# Mutating a nanobody against ribulokinase

The target is ribulokinase from Lentilactobacillus: MDESRVRDEIVSGNISLGIELGSTQIKEVLVTSDFQTIASGDYLWENELDNGIWTYPIEKIWDGIQTSYATLALEVHDKYGVDLKKIGSIGECHDARLHGL

The starting nanobody, numbered sequentially along its chain, is: QVQLVESGGGLVQAGGSLRLSCAASGFTDSIILSHWYRQAPGKEREWVAAIISKNGRTHYADSVKGRFTISRDNAKNTVYLQMNSLKPEDTAVYYCNVEVLSISFEIDDYWGQGTQVTVSS

In silico complex, binder last:
Amino acid sequence: MDESRVRDEIVSGNISLGIELGSTQIKEVLVTSDFQTIASGDYLWENELDNGIWTYPIEKIWDGIQTSYATLALEVHDKYGVDLKKIGSIGECHDARLHGL
Amino acid sequence: QVQLVESGGGLVQAGGSLRLSCAASGFTDSIILSHWYRQAPGKEREWVAAIISKNGRTHYADSVKGRFTISRDNAKNTVYLQMNSLKPEDTAVYYCNVEVLSISFEIDDYWGQGTQVTVSS
Repeated sequence: MDESRVRDEIVSGNISLGIELGSTQIKEVLVTSDFQTIASGDYLWENELDNGIWTYPIEKIWDGIQTSYATLALEVHDKYGVDLKKIGSIGECHDARLHGL
Repeated sequence: QVQLVESGGGLVQAGGSLRLSCAASGFTDSIILSHWYRQAPGKEREWVAAIISKNGRTHYADSVKGRFTISRDNAKNTVYLQMNSLKPEDTAVYYCNVEVLSISFEIDDYWGQGTQVTVSS
């Protein structure tokens, strides 16, 4: 898919966001309606070891999701020159599930 | 009841500086990404700069890199645009735009009313 078609899919909101919450990071992937991966991002948990135990406060999970999304939106703008304002659907993302991209 | 109040626009000589502010109030969900846009008469709206609320990462249009600085005060829920070395080509109405991601994963954006910046030669 050429950049012009990808740009049109983004502007029209024909894109999907996949979110995976891992033990050490959050992964987010943005795909077009025909499953082309157009951007991806992650957020590494910083300094999450507390008293020898890995912990994930609920507030930090939400902050990570928000930061990962905002980072992805900036990548879309940098790569395609458009703002990420519409998302058609949001779901759990697995790398194998984005096959064909 | 959400509001975005822009201020700081005005008339300035080329080479001068202005600082724009956009104060947000009444938002129940967190603002995650803030932008400045501008629109000159007879032209399409142009993106200028963005900042991520949580980590402060910034991004700029090539036309303003090195001259403009976007910043955010999270405690005041206010985003700023410091504009230095202004050129007549920077003359436009400047708009702030903020994005909110709700806990239900709905994405909404909100626009201010705009503030005029005029740079005379």

Every structure and binding change described here is a computational prediction, not a measurement.

1. The binder's Leu33, in CDR1, rests against target Ala70 and Leu74. Is Leu33→Tyr likely to harm binding? Yes, it is predicted to, so the starting design remains the reference, the best design so far. The variant has no reliable pose, perhaps because the ring is too bulky beside this target helix.

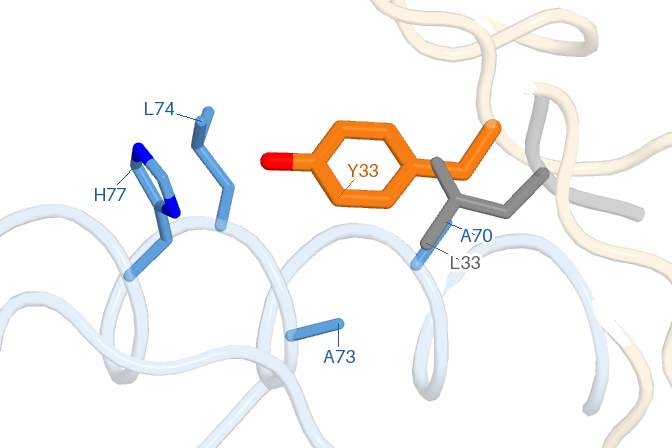
Leu33→Tyr near target Ala70 and Leu74, with the old side chain gray, the new one orange and target residues blue. The close-ups each come from a single predicted structure, whose polar contacts are dashed; some don't hold up in repeat predictions, and the text doesn't count them.

2. Arg57, in the binder's CDR2, touches target Leu74. Would Arg57→Trp bind better or worse than the reference? Neither; predicted binding is about the same, and arginine stays. Tryptophan finds no lasting contact, suggesting that this position contributes little.

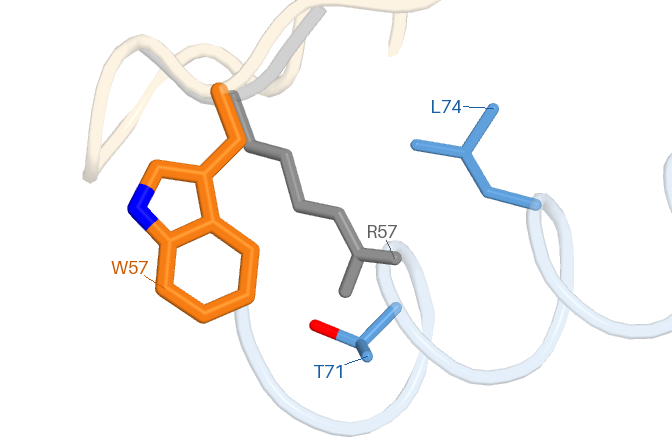
Arg57→Trp with target Thr71 and Leu74.

3. In CDR3, Ile107 lies against target Tyr69 and Ile87. Would Ile107→Met be worth keeping? Not especially; modelled binding barely changes. Methionine holds only Tyr69, though new contacts from CDR1 and CDR2 may compensate.

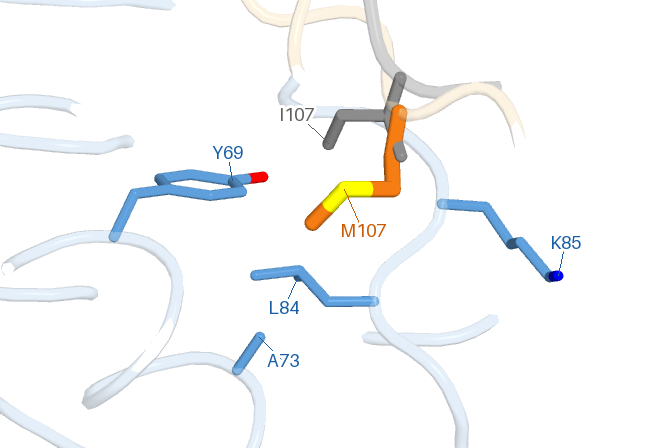
Ile107→Met near target Tyr69, Leu84 and Lys85, with the old binder laid onto the new pose.

4. Binder Glu99 leans on target Lys85 and forms a salt bridge with it. Does Glu99→Asp lose affinity? No, predicted affinity is preserved, and the reference stands. The shorter aspartate gives up the packing but keeps the bridge, so that packing seems dispensable.

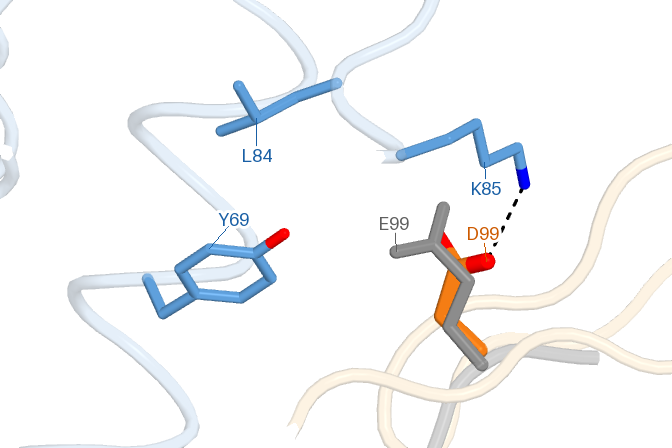
Glu99→Asp with target Tyr69, Leu84 and Lys85.

5. Lys54 of CDR2 sits against target Asp63 in a salt bridge. Is Lys54→Gly likely to be harmful? No, it is predicted to help, and the variant becomes the reference. Glycine only grazes target Thr67, and the binder's salt bridges to target Lys85 also go, but binder Ile32, His59 and Phe105 gain contacts with target Ala70, Leu74 and Leu17, respectively. A more flexible loop may let the binder settle into packing that outweighs the charge pairs.

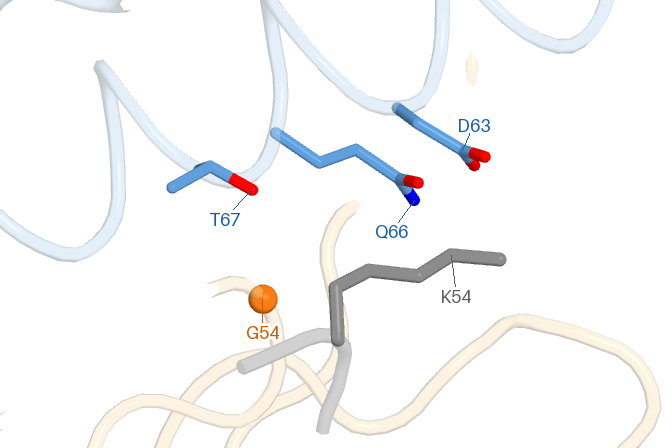
Lys54→Gly with target Asp63, Gln66 and Thr67.

6. Next door, binder Ser53 has no stable contact with the target. Does Ser53→Ile bind better or worse? Better, by prediction, and it is carried forward. Isoleucine makes no stable contact either, so the effect is presumably indirect. Binder Ser30 now hydrogen-bonds to target Gln66, which binder Leu101 also reaches, and binder Ile107 gains a backbone-to-backbone hydrogen bond with target Lys85. Among the losses, binder Ile32 leaves target Tyr69.

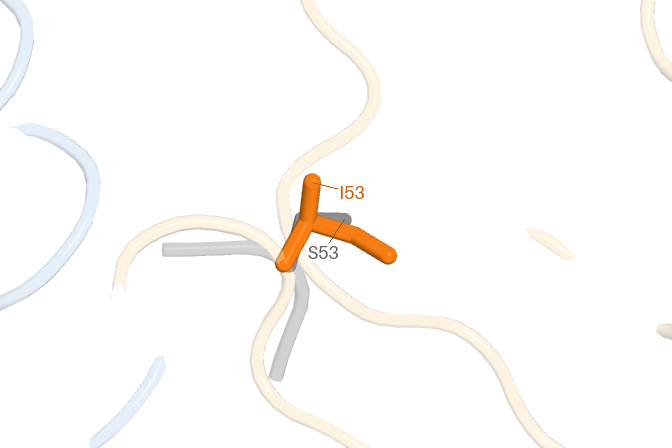
Ser53→Ile, with no target residue close enough to draw.

7. Besides that backbone bond, binder Ile107 now contacts target Tyr69, Leu84 and Lys85. Would Ile107→Val be worth adopting? No, computed binding declines. Valine retains only Tyr69 and loses the hydrogen bond, possibly because it is too short to hold CDR3 against the target's loop.

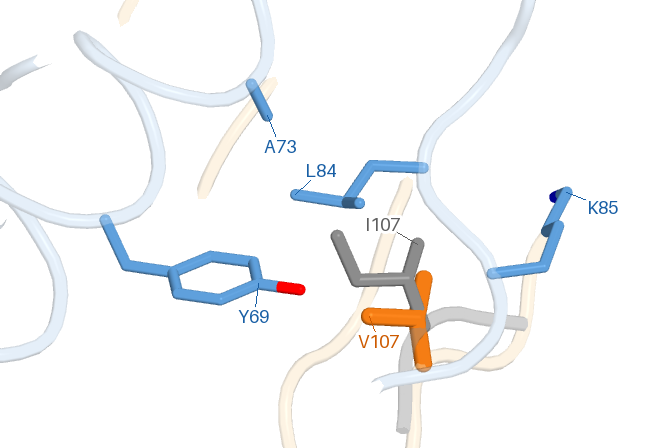
Ile107→Val with target Tyr69, Leu84 and Lys85.

8. Phe105 of CDR3 nestles among target Leu17, Ile19, Trp62, Ile65, Tyr69 and Ile90. Does Phe105→Ile lose affinity? Yes, the predicted loss is large, and phenylalanine stays. No dependable pose emerges; a smaller, branched side chain probably cannot fill this hydrophobic pocket as the flat ring does.

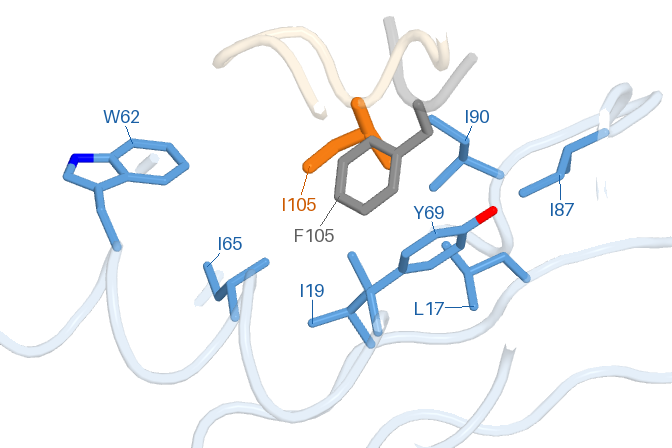
Phe105→Ile among target Leu17, Ile19, Trp62, Ile65, Tyr69 and Ile90.

9. Ser30 of CDR1 hydrogen-bonds to target Gln66. Is Ser30→Thr likely to hurt? No, it is expected to be neutral, so the reference is unchanged. Threonine keeps the bond and adds packing against Gln66, which suggests that the shared hydroxyl is enough.

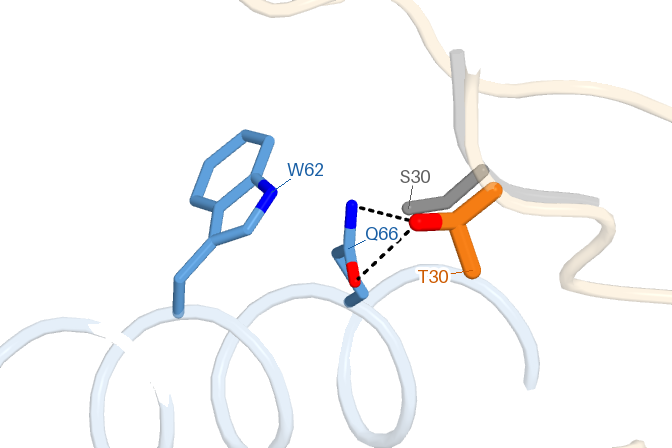
Ser30→Thr with target Trp62 and Gln66.

10. Leu101 of CDR3 lies across target Gln66 and Tyr69. If we ordered Leu101→Gln, should we expect better or worse binding? Worse; predicted binding drops, and the mutation is set aside. Glutamine keeps only Tyr69, and binder Ile107 loses its hold on target Lys85, backbone bond included. A polar amide may suit this spot poorly and unsettle the loop.

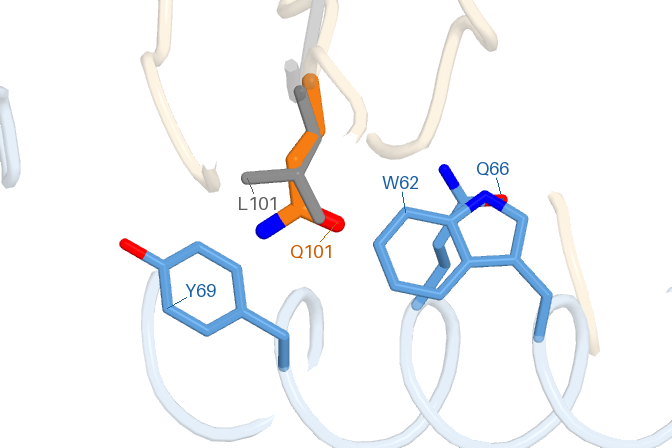
Leu101→Gln with target Trp62, Gln66 and Tyr69.

11. By this round, binder Arg57 has no persistent target contact. Would Arg57→Val be worth keeping? Not especially; modelled binding hardly moves. Valine also finds no partner, supporting the idea from round 2 that this position is tolerant.

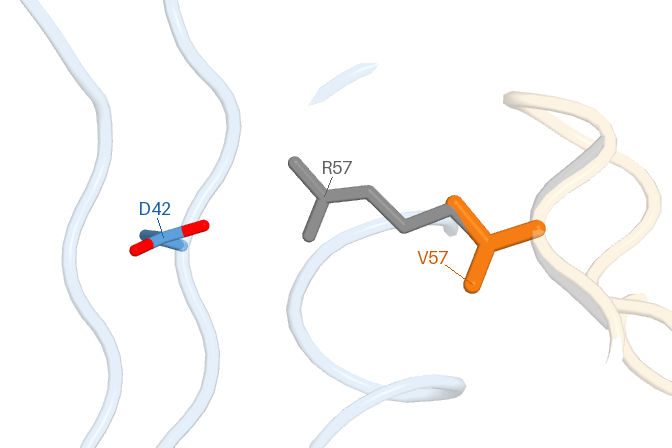
Arg57→Val with target Asp42.

12. Return to binder Leu101, against target Gln66 and Tyr69. Does Leu101→Ile lose affinity? Yes, predicted affinity falls, and leucine stays. Isoleucine touches the same residues, so its contacts do not explain the result. Since glutamine also fares worse, leucine's shape may matter as well as its hydrophobicity.

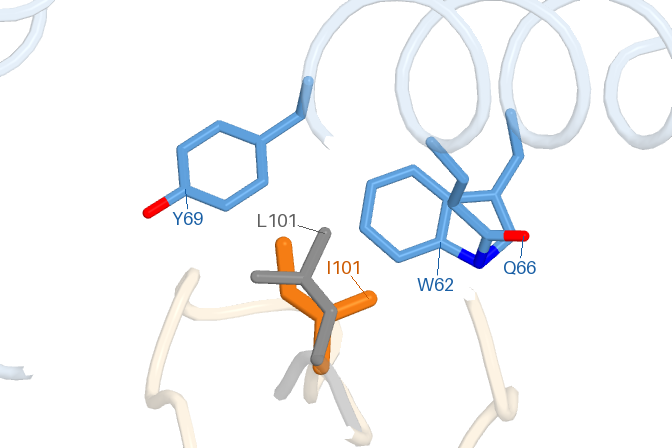
Leu101→Ile with target Trp62, Gln66 and Tyr69.

13. Binder Leu33 now touches only Leu74 on the target. Is Leu33→Phe likely to be harmful? Yes, severely so in the prediction, and it is dropped. The variant cannot be placed with confidence. As phenylalanine has no hydroxyl, the ring itself is the likelier trouble both here and in round 1.

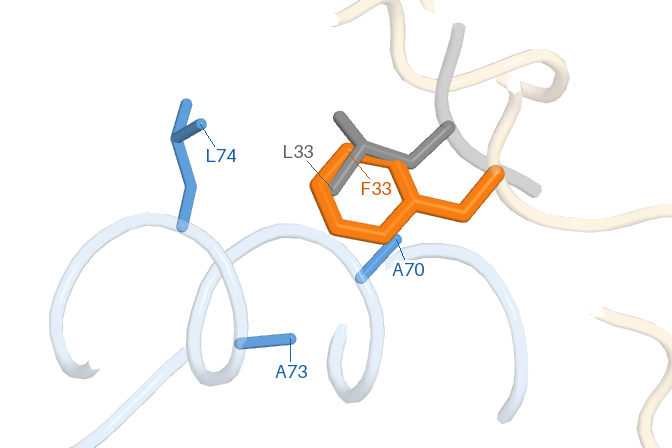
Leu33→Phe with target Ala70, Ala73 and Leu74.

14. Binder Phe105 still occupies the pocket around target Trp62, Ile65 and Tyr69. Does Phe105→Trp bind better or worse? Worse; computed binding drops, and the reference holds. Tryptophan reaches the same pocket residues, but binder Leu101 and Ile107 lose their packing against target Gln66 and Lys85, respectively. The larger ring may fit only by displacing the rest of CDR3.

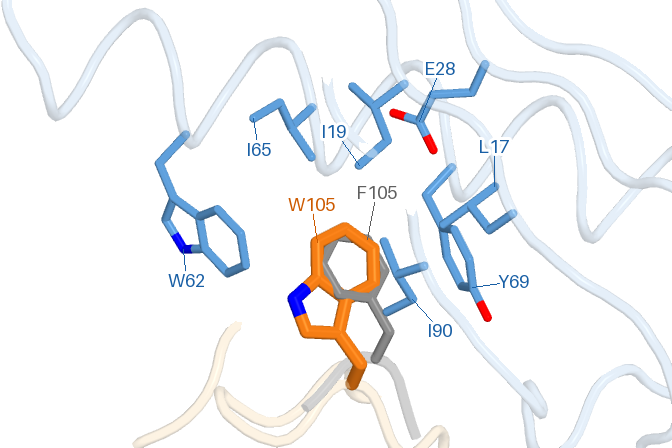
Phe105→Trp among target Leu17, Ile19, Trp62, Ile65, Tyr69 and Ile90.

15. Asp109 of CDR3 forms a salt bridge with target Lys85 in the current reference. Would Asp109→Tyr be worth keeping? Yes, predicted binding improves, making this the new reference. Tyrosine lies against target His77, Asp83, Leu84 and Lys85 and hydrogen-bonds to the Leu84 backbone. Target His77 also gains a hydrogen bond with binder Glu99 while parting from binder Trp47. A broad ring with a polar tip seems to offer more here than a charge pair.

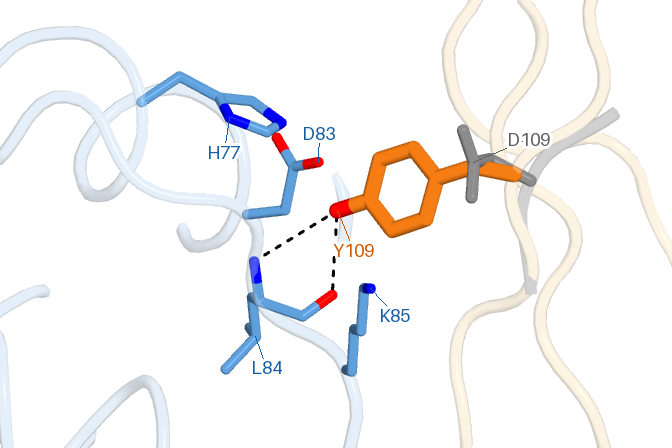
Asp109→Tyr with target His77, Asp83, Leu84 and Lys85.

16. Binder Leu33 remains against target Leu74. Does Leu33→Arg lose affinity? Yes, a great deal according to the model, so leucine is retained. Again there is no trustworthy pose. Tyrosine, phenylalanine and arginine are all larger than leucine, which points to limited room, and charge may add a further cost.

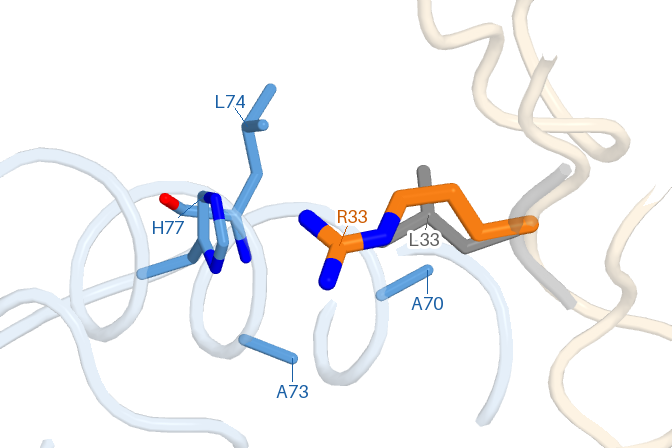
Leu33→Arg with target Ala70, Ala73, Leu74 and His77.

17. With Tyr109 in the binder, its Ile107 contacts target Tyr69 and Leu84 and keeps the backbone bond to Lys85. Is Ile107→Val likely to be harmful in this setting? Yes, the predicted harm is large, and isoleucine stays. Valine again keeps only Tyr69, while binder Glu99, Phe105 and Glu106 lose interactions with target His77, Ile87 and Lys86, respectively. This wider loosening may explain why the drop exceeds that of round 7.

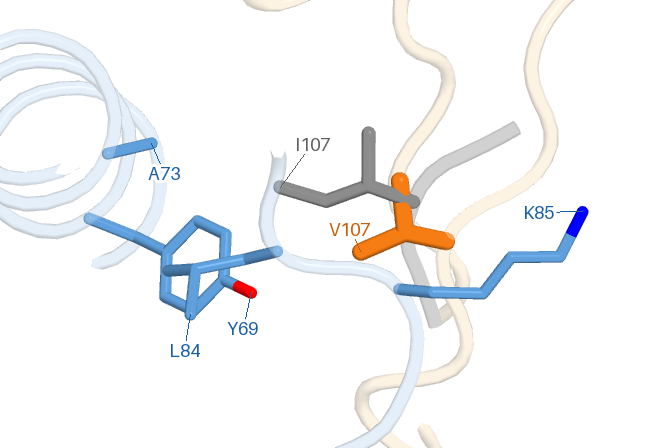
Ile107→Val beside target Tyr69, Ala73, Leu84 and Lys85.

The best design overall is Ser53→Ile/Lys54→Gly/Asp109→Tyr. It is predicted to bind far better than the start, with moderate confidence in its modelled interface. Its sequence is: QVQLVESGGGLVQAGGSLRLSCAASGFTDSIILSHWYRQAPGKEREWVAAIIIGNGRTHYADSVKGRFTISRDNAKNTVYLQMNSLKPEDTAVYYCNVEVLSISFEIDYYWGQGTQVTVSS

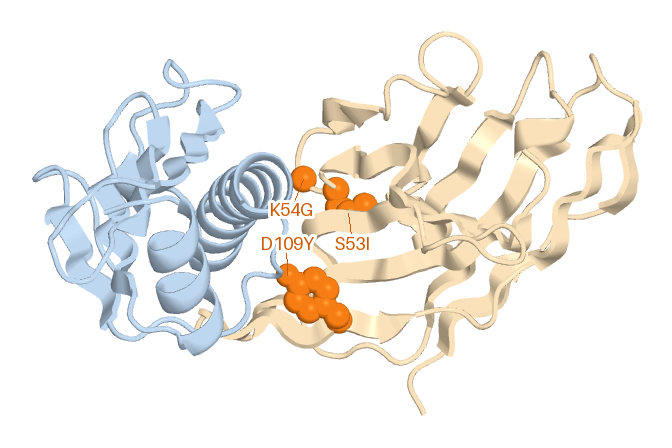
The final complex, with the target pale blue, the binder pale orange and the mutated side chains as orange spheres.

So what does this target want from a binder? The predictions favor a closely fitted, largely hydrophobic CDR3. That means phenylalanine at 105 for the pocket around target Trp62, leucine at 101 against target Gln66 and Tyr69, and tyrosine at 109 against target His77 and the loop from Asp83 to Lys85. Position 107 seems to need the reach of isoleucine, with methionine tolerated in the starting design. In CDR1, they favor leucine at 33 against target Leu74 and accept serine or threonine at 30 for the hydrogen bond to target Gln66. In CDR2, isoleucine at 53 and glycine at 54 appear to help indirectly, while 57 accepts quite different side chains.

The predictions argue against larger residues at 33, valine at 107, isoleucine or glutamine at 101, and isoleucine or tryptophan at 105. They give no reason to protect the salt bridges from binder positions 54 and 109, where fit appears to count for more than charge.